Minibinder design against a Solanoideae NB-ARC domain-containing protein

Target, an NB-ARC domain-containing protein from Solanoideae: MGEEDTFLNLKYLNLDEVTLAKWEFGDESFPVLEKLGLWGCRKLEEIPPSFGDICSLKIIKLVESPQLEDSAKNIKQYVEDLGGDQLLVLGPTNIPLFK

Starting binder: PAMYLYDKKGKELIIKIKVLEDGLQITYKGGSYGNVLDIKQPDDKYIYIRVNNEEVKIDLTKLEKNKEYTFRFIKKQ

The two are predicted to dock like this:
Amino acid sequence: MGEEDTFLNLKYLNLDEVTLAKWEFGDESFPVLEKLGLWGCRKLEEIPPSFGDICSLKIIKLVESPQLEDSAKNIKQYVEDLGGDQLLVLGPTNIPLFK
Amino acid sequence: PAMYLYDKKGKELIIKIKVLEDGLQITYKGGSYGNVLDIKQPDDKYIYIRVNNEEVKIDLTKLEKNKEYTFRFIKKQ
Repeated sequence: MGEEDTFLNLKYLNLDEVTLAKWEFGDESFPVLEKLGLWGCRKLEEIPPSFGDICSLKIIKLVESPQLEDSAKNIKQYVEDLGGDQLLVLGPTNIPLFK
Repeated sequence: PAMYLYDKKGKELIIKIKVLEDGLQITYKGGSYGNVLDIKQPDDKYIYIRVNNEEVKIDLTKLEKNKEYTFRFIKKQ
């Protein structure tokens, strides 16, 4: 049903200095995504909360995107509240930003 | 579209693709204002990238694994 707009084998997705302010995608867009990287995305207002529904997602990495730290923390908390696998939020040196 | 683009500033869109042993890595870089970015992978052979009204088909079977390929799209006036 949503397979036409699906990235069937996309494991790693990076946005590098992209100037978009809002980002939306379908729930089935990233069935196997493991890592999301956001590098210098200073205009993006939030990481779409629907990333917390991606069961395969293990890592969100933030570089030079300070306005996204609270959004990433909220997604991590949402995943933990649902009893899912641990989601790591990493900073520029691959060090966890939150416990 | 996979993304909504609200910023009026952008010069080019860069898409980097790396075919992994068991998956795919994509990096979006640069100013994407005014571009309707729609990327589809209907099977494991092709990625279709639509920027505004132009579509490019990339044959993944011709790409070396673990090598990063860079595709540049220039904003049209």

All structures and effects on binding reported here came from computation, and none was measured in an experiment.

1. The binder edits D7M, Q25E and I26L were made together, and predicted affinity rose. In the first strand, D7 had only grazed target T19, whereas M7 lay against target L20. In the third strand, E25 stayed against target Y12 and added a hydrogen bond to N14. L26 kept the backbone pairing and the contacts with target F7 and L10, but lost L13. The added nonpolar contact and hydrogen bond may both have helped, though no edit was isolated. This mutant became the parent sequence.

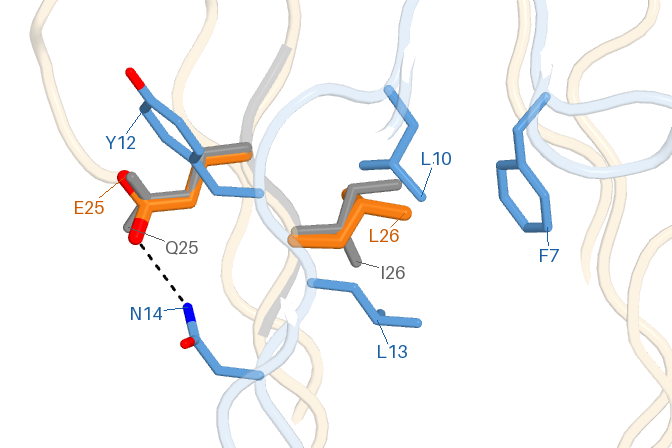
Binder edits I26L and Q25E near target F7, L10, Y12, L13 and N14, with old side chains gray, new ones orange and target residues blue. These views use one predicted model apiece and draw its polar contacts as dashes; the discussion ignores those that don't recur across predictions.

2. With A2M, in the binder's first strand, computed binding went down. Methionine still touched target D5, T6 and F7, but alanine's backbone hydrogen bond to target S29 disappeared, as did binder Q41's backbone bonds to target T6 and L8. The larger side chain probably crowded a snug site, and the edit was dropped.

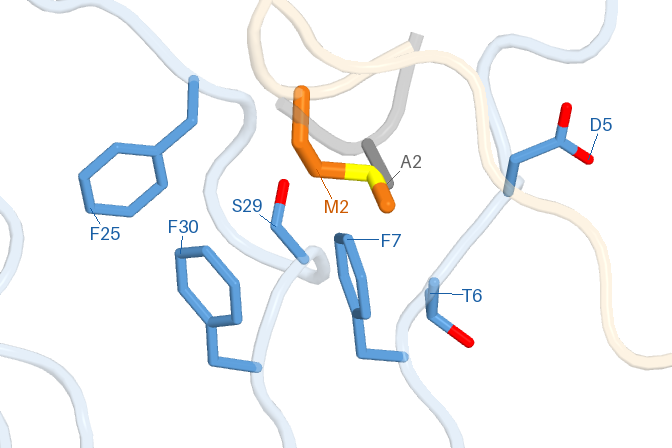
Binder A2M among target D5, T6, F7, S29 and F30.

3. L24K was predicted to be strongly deleterious and was discarded. In the binder's third strand, leucine had rested against target N9 and L10 while its backbone paired with N9, K11 and Y12. The mutant could not be placed reliably on the target, so its contacts were unknown. A charge was probably costly beside nonpolar L10.

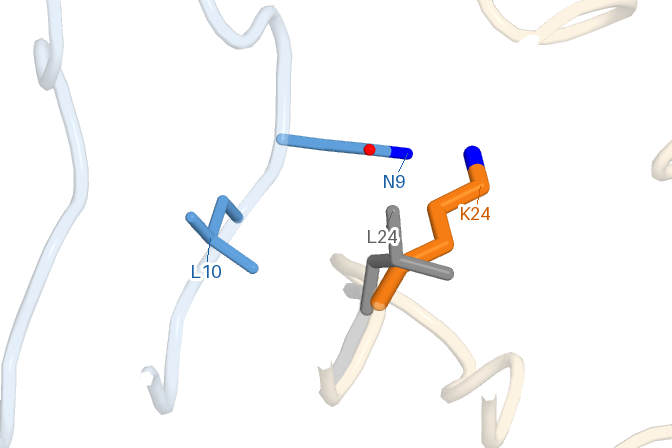
Binder L24K, laid onto the parent's pose, beside target N9 and L10.

4. Y4R was superior by the score and joined the parent sequence. This first-strand position kept its backbone hydrogen bond with target E24 but lost the tyrosine's side-chain contact there. Arginine might suit the acidic surroundings, but no salt bridge appeared, and the contacts did not explain the gain.

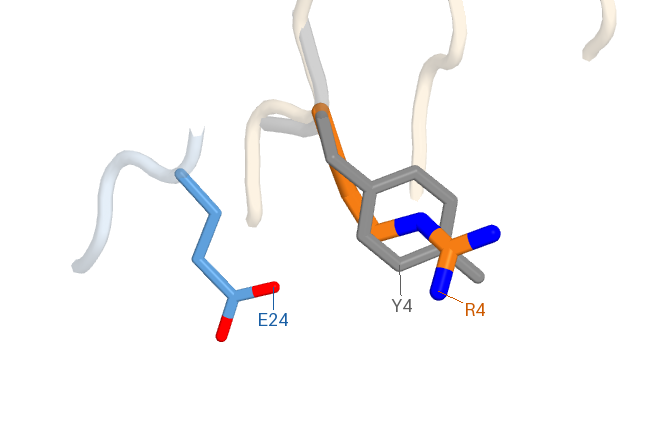
Binder Y4R next to target E24.

5. Predicted affinity fell with L5Y, which was not kept. Leucine, in the binder's first strand, had nestled against target L20 and W23. Tyrosine met V18 instead, and binder A2 lost its hold on target D5, T6 and S29. The larger ring apparently fitted poorly and displaced the start of the strand.

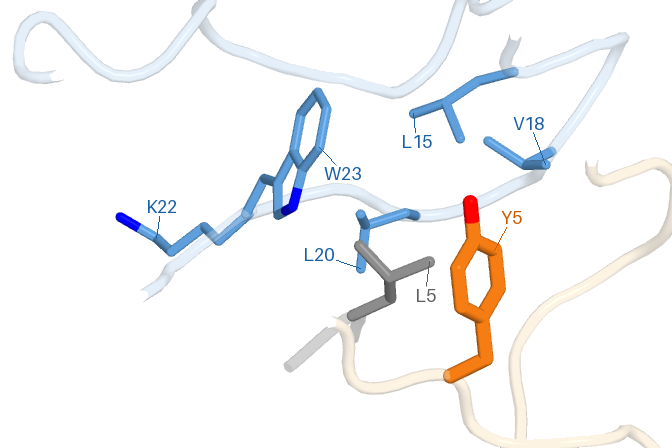
Binder L5Y among target L15, V18, L20 and W23.

6. E25D was predicted to be neutral, and the parent sequence kept glutamate. Aspartate preserved both the contact with target Y12 and the hydrogen bond to N14, suggesting that either length of acidic side chain could serve.

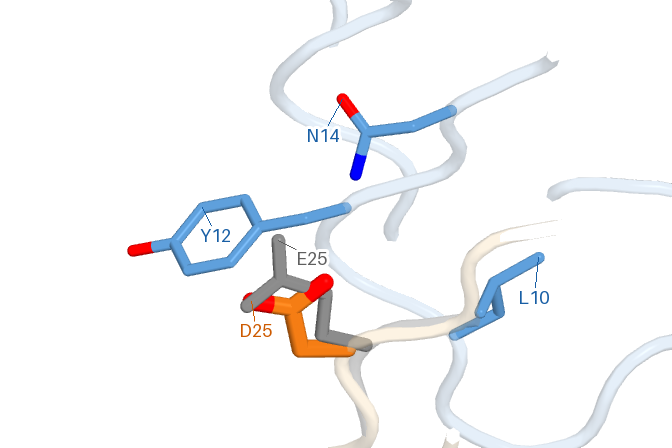
Binder E25D beside target Y12 and N14.

7. M3V was computed to be unfavorable and was set aside. From the binder's first strand, methionine had reached target F7, L13 and W23, whereas valine touched only F30. A short, branched side chain probably could not span that hydrophobic cluster.

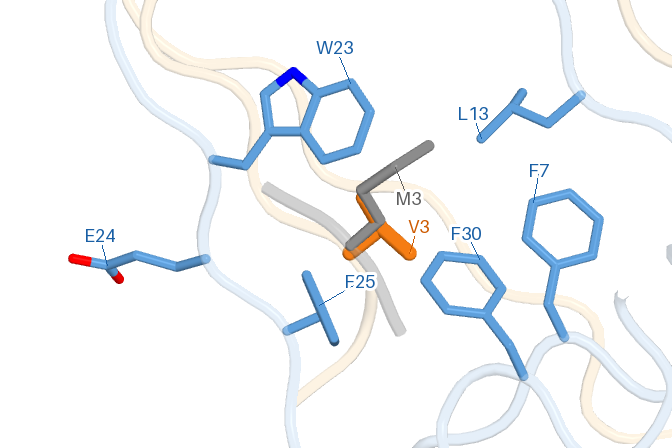
Binder M3V with target F7, L13, W23 and F30.

8. Computed binding went down sharply with L26R, so leucine stayed. Its backbone had paired with target Y12 and N14 in the middle of the binder's third strand, but the mutant gave no trustworthy model of the complex. Arginine likely brought a charge into the nonpolar patch around target F7, L10 and L13.

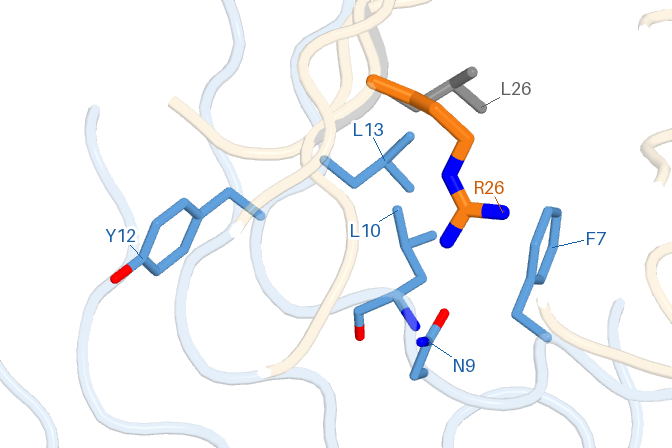
Binder L26R, laid onto the parent's pose, near target F7, L10, Y12 and L13.

9. I39R, in the binder's fourth strand, was inferior by the score and was dropped. Isoleucine had leaned on target F7, but arginine found no lasting partner. The binder shifted, and its M3 also lost F7, suggesting that nonpolar cover of this ring helped hold the pose.

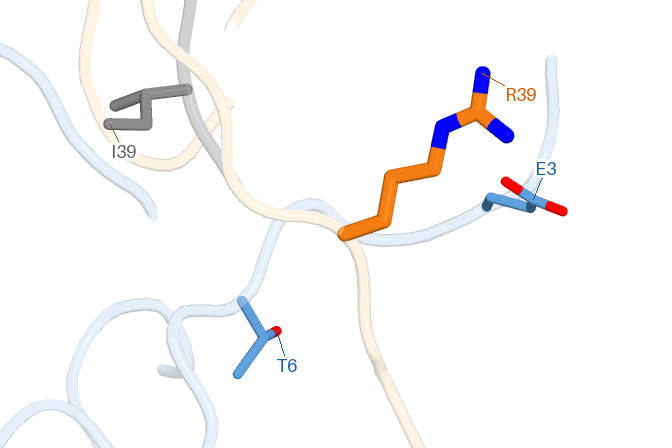
Binder I39R near target E3 and T6, with the parent laid onto the new pose.

10. For the mutant combining P1H, R4N and Y6W, predicted affinity fell. The binder's first residue still only skimmed target D5, and N4 lost the backbone bond with target E24. Y6 had paired with the backbone of target A21 and K22, touched K22 and hydrogen-bonded to E24, whereas W6 merely brushed T19. The first strand seemed to have come loose, though no single edit could be blamed, and none was kept.

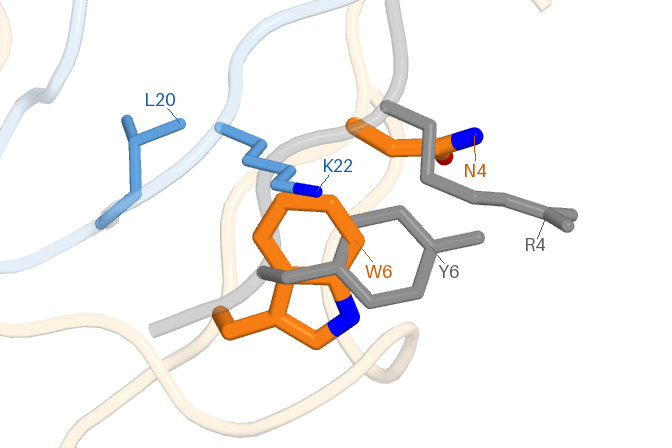
Binder Y6W and R4N near target L20 and K22, with the parent laid onto the new pose.

11. Together, M7A, G30Q and Q41E left computed binding essentially unchanged. Alanine gave up most of methionine's contact with target V18, T19 and L20, while Q30, in a binder loop, retained the backbone bond with target D16. In the fourth strand, E41 kept its backbone bonds with target T6 and L8 and engaged N9 more closely. Losses and gains may have cancelled, and the parent sequence stood.

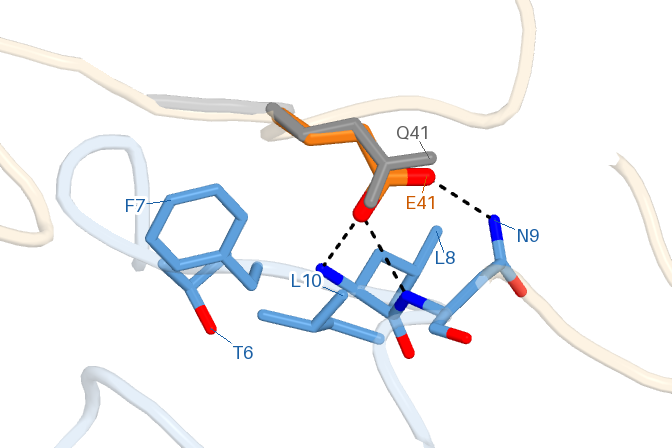
Binder Q41E along target T6, F7, L8 and N9.

12. The combination of G30D, Q41R and P42V was predicted to be deleterious and was not retained. Binder D30 kept the backbone bond with target D16, but R41 lost glutamine's hydrogen bonds to target T6, L8 and N9. V42 took over the backbone pairing with T6 and L8, where proline had touched target E4. This suggested that the strand had slipped by a residue, but the edits' separate effects were unresolved.

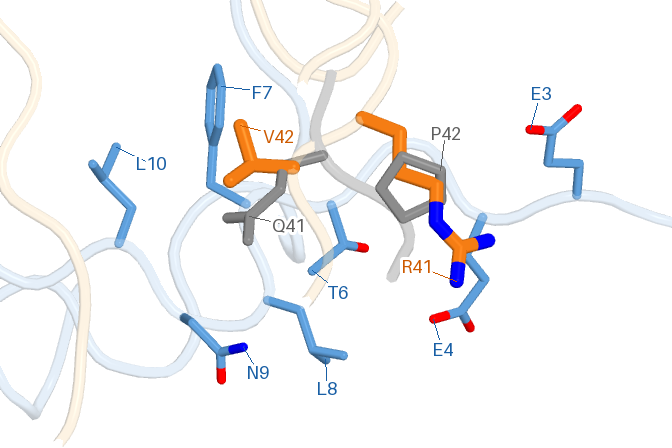
Binder Q41R and P42V near target E4, T6, F7, L8 and N9.

13. A mutant carrying P1K, R4F and L24W was far inferior by the score. Binder K1 gained a backbone bond with target G26, but F4 lost the one with target E24, and binder Y6 came unpaired from target A21 and K22. W24 reached target F7 but lost the backbone bond with Y12. Weaker pairing along both strands was a plausible cause, and all the edits were dropped.

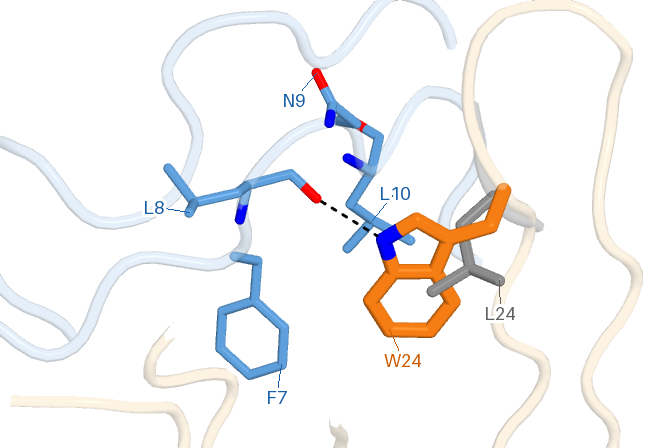
Binder L24W beside target F7, L8, N9 and L10.

14. Y28W made no appreciable difference to predicted affinity and was not adopted. Like tyrosine, tryptophan in the binder's third strand paired with the backbone of target N14 and D16 and touched L15. It also reached V18, so the site seemed to have room for a larger ring without rewarding it.

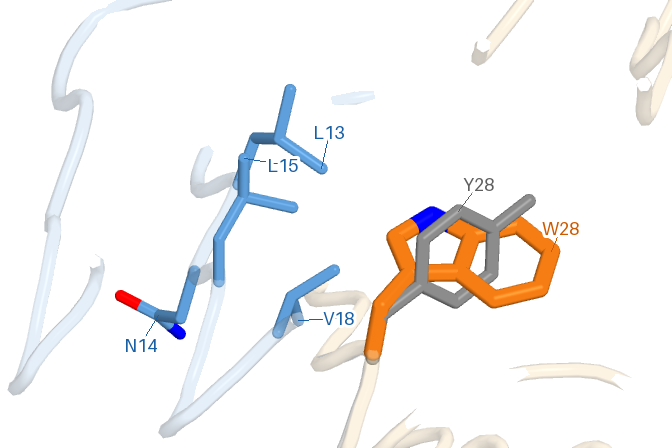
Binder Y28W near target N14, L15 and V18.

15. A2Q was computed to be highly unfavorable, and alanine remained. Glutamine lost the contacts with target D5, T6, F7 and S29 and only glanced off E24. Further along, binder M3, R4 and L5 lost target F7, E24 and W23, respectively. As with methionine, the site appeared too tight for a long side chain.

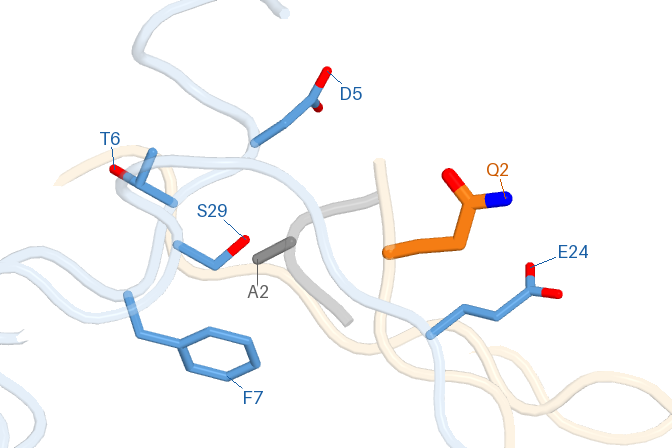
Binder A2Q with target D5, T6, F7, E24 and S29.

16. Computed binding went down when P1M, L5A and K40A were combined, and none was carried forward. The binder's first residue remained peripheral. A5 lost leucine's close fit against target L20 and W23, and A40, in the fourth strand, lost lysine's salt bridge with target E4. Either loss could have contributed.

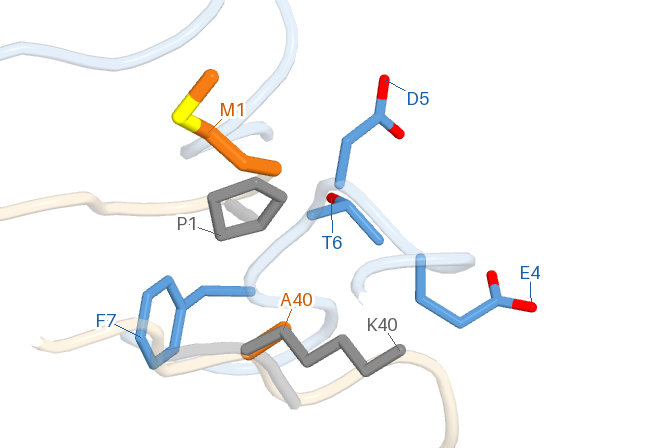
Binder K40A and P1M near target E4, D5, T6 and F7.

17. On its own, K40L was predicted to be neutral, and the parent sequence was unchanged. Leucine replaced the salt bridge to target E4 with simple contact, while binder A2 gained a backbone bond with E4. The charge pair thus seemed dispensable, which hinted that L5A had mattered more in the previous mutant.

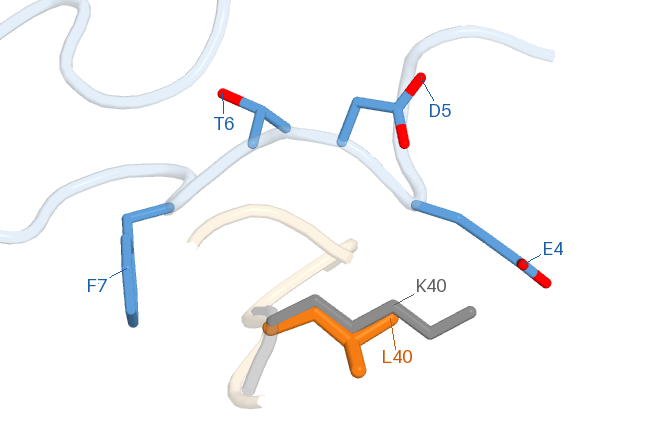
Binder K40L beside target E4, D5, T6 and F7.

18. Y28I was predicted to be beneficial and entered the parent sequence. Isoleucine kept the backbone pairing with target N14 and D16 and the contact with L15, and added V18, although binder K29 lost its salt bridge with target D16. Tryptophan had reached V18 without a gain, so isoleucine's compact shape and preference for strands may have been what counted.

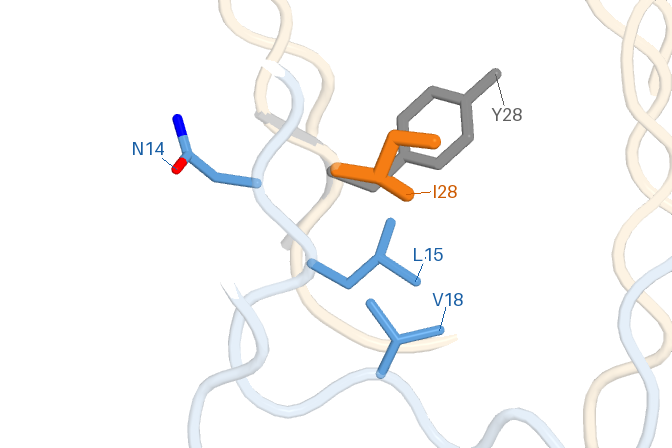
Binder Y28I against target N14, L15 and V18.

19. L24F was level with the parent sequence by the score and was not kept. Phenylalanine preserved the contact with target L10 and added N9, but lost the backbone bond with Y12. Unlike lysine, it was tolerated, probably because it kept the position nonpolar.

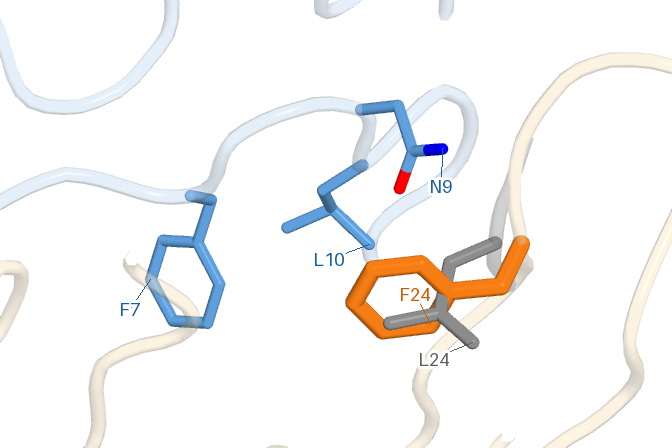
Binder L24F near target F7, N9 and L10.

The best design overall was mutant 18, carrying Y4R, D7M, Q25E, I26L and Y28I. Its predicted binding was far better than that of the starting binder, and its interface was modelled with confidence.

Final binder: PAMRLYMKKGKELIIKIKVLEDGLELTIKGGSYGNVLDIKQPDDKYIYIRVNNEEVKIDLTKLEKNKEYTFRFIKKQ

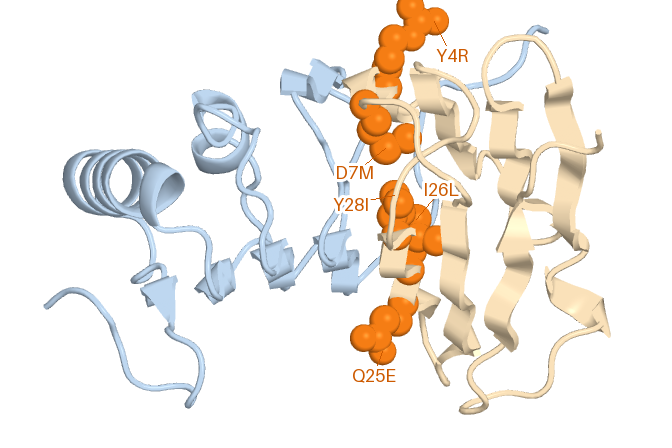
The final complex, with the target pale blue, the binder pale orange and side chains that differ from the start as orange spheres.

The predictions favored a binder that paired its backbone with the target along several stretches. Binder residues 24 to 30 ran along target N9 to D16, binder R4, Y6 and K8 along target E24 to T19, and binder Q41 beside target T6 and L8. Between these, nonpolar side chains appeared to carry the interface. The models favored methionine at binder position 3 for target F7, L13 and W23, leucine at 5 for L20 and W23, leucine or phenylalanine at 24 for L10, leucine at 26 and isoleucine at 39 for F7, and isoleucine at 28 for L15 and V18.

Elsewhere in the binder, the predictions favored small alanine at position 2 and arginine over tyrosine at 4, and accepted either acid at 25 and lysine or leucine at 40. Hydrogen-bonding side chains at 6 (tyrosine) and 41 (glutamine or glutamate) also looked useful, though they were changed only in combinations. The computed results argued against positive charges at 24, 26 and 39, long side chains at 2, valine at 3, tyrosine at 5, and edits that pulled the binder's first strand away from the target.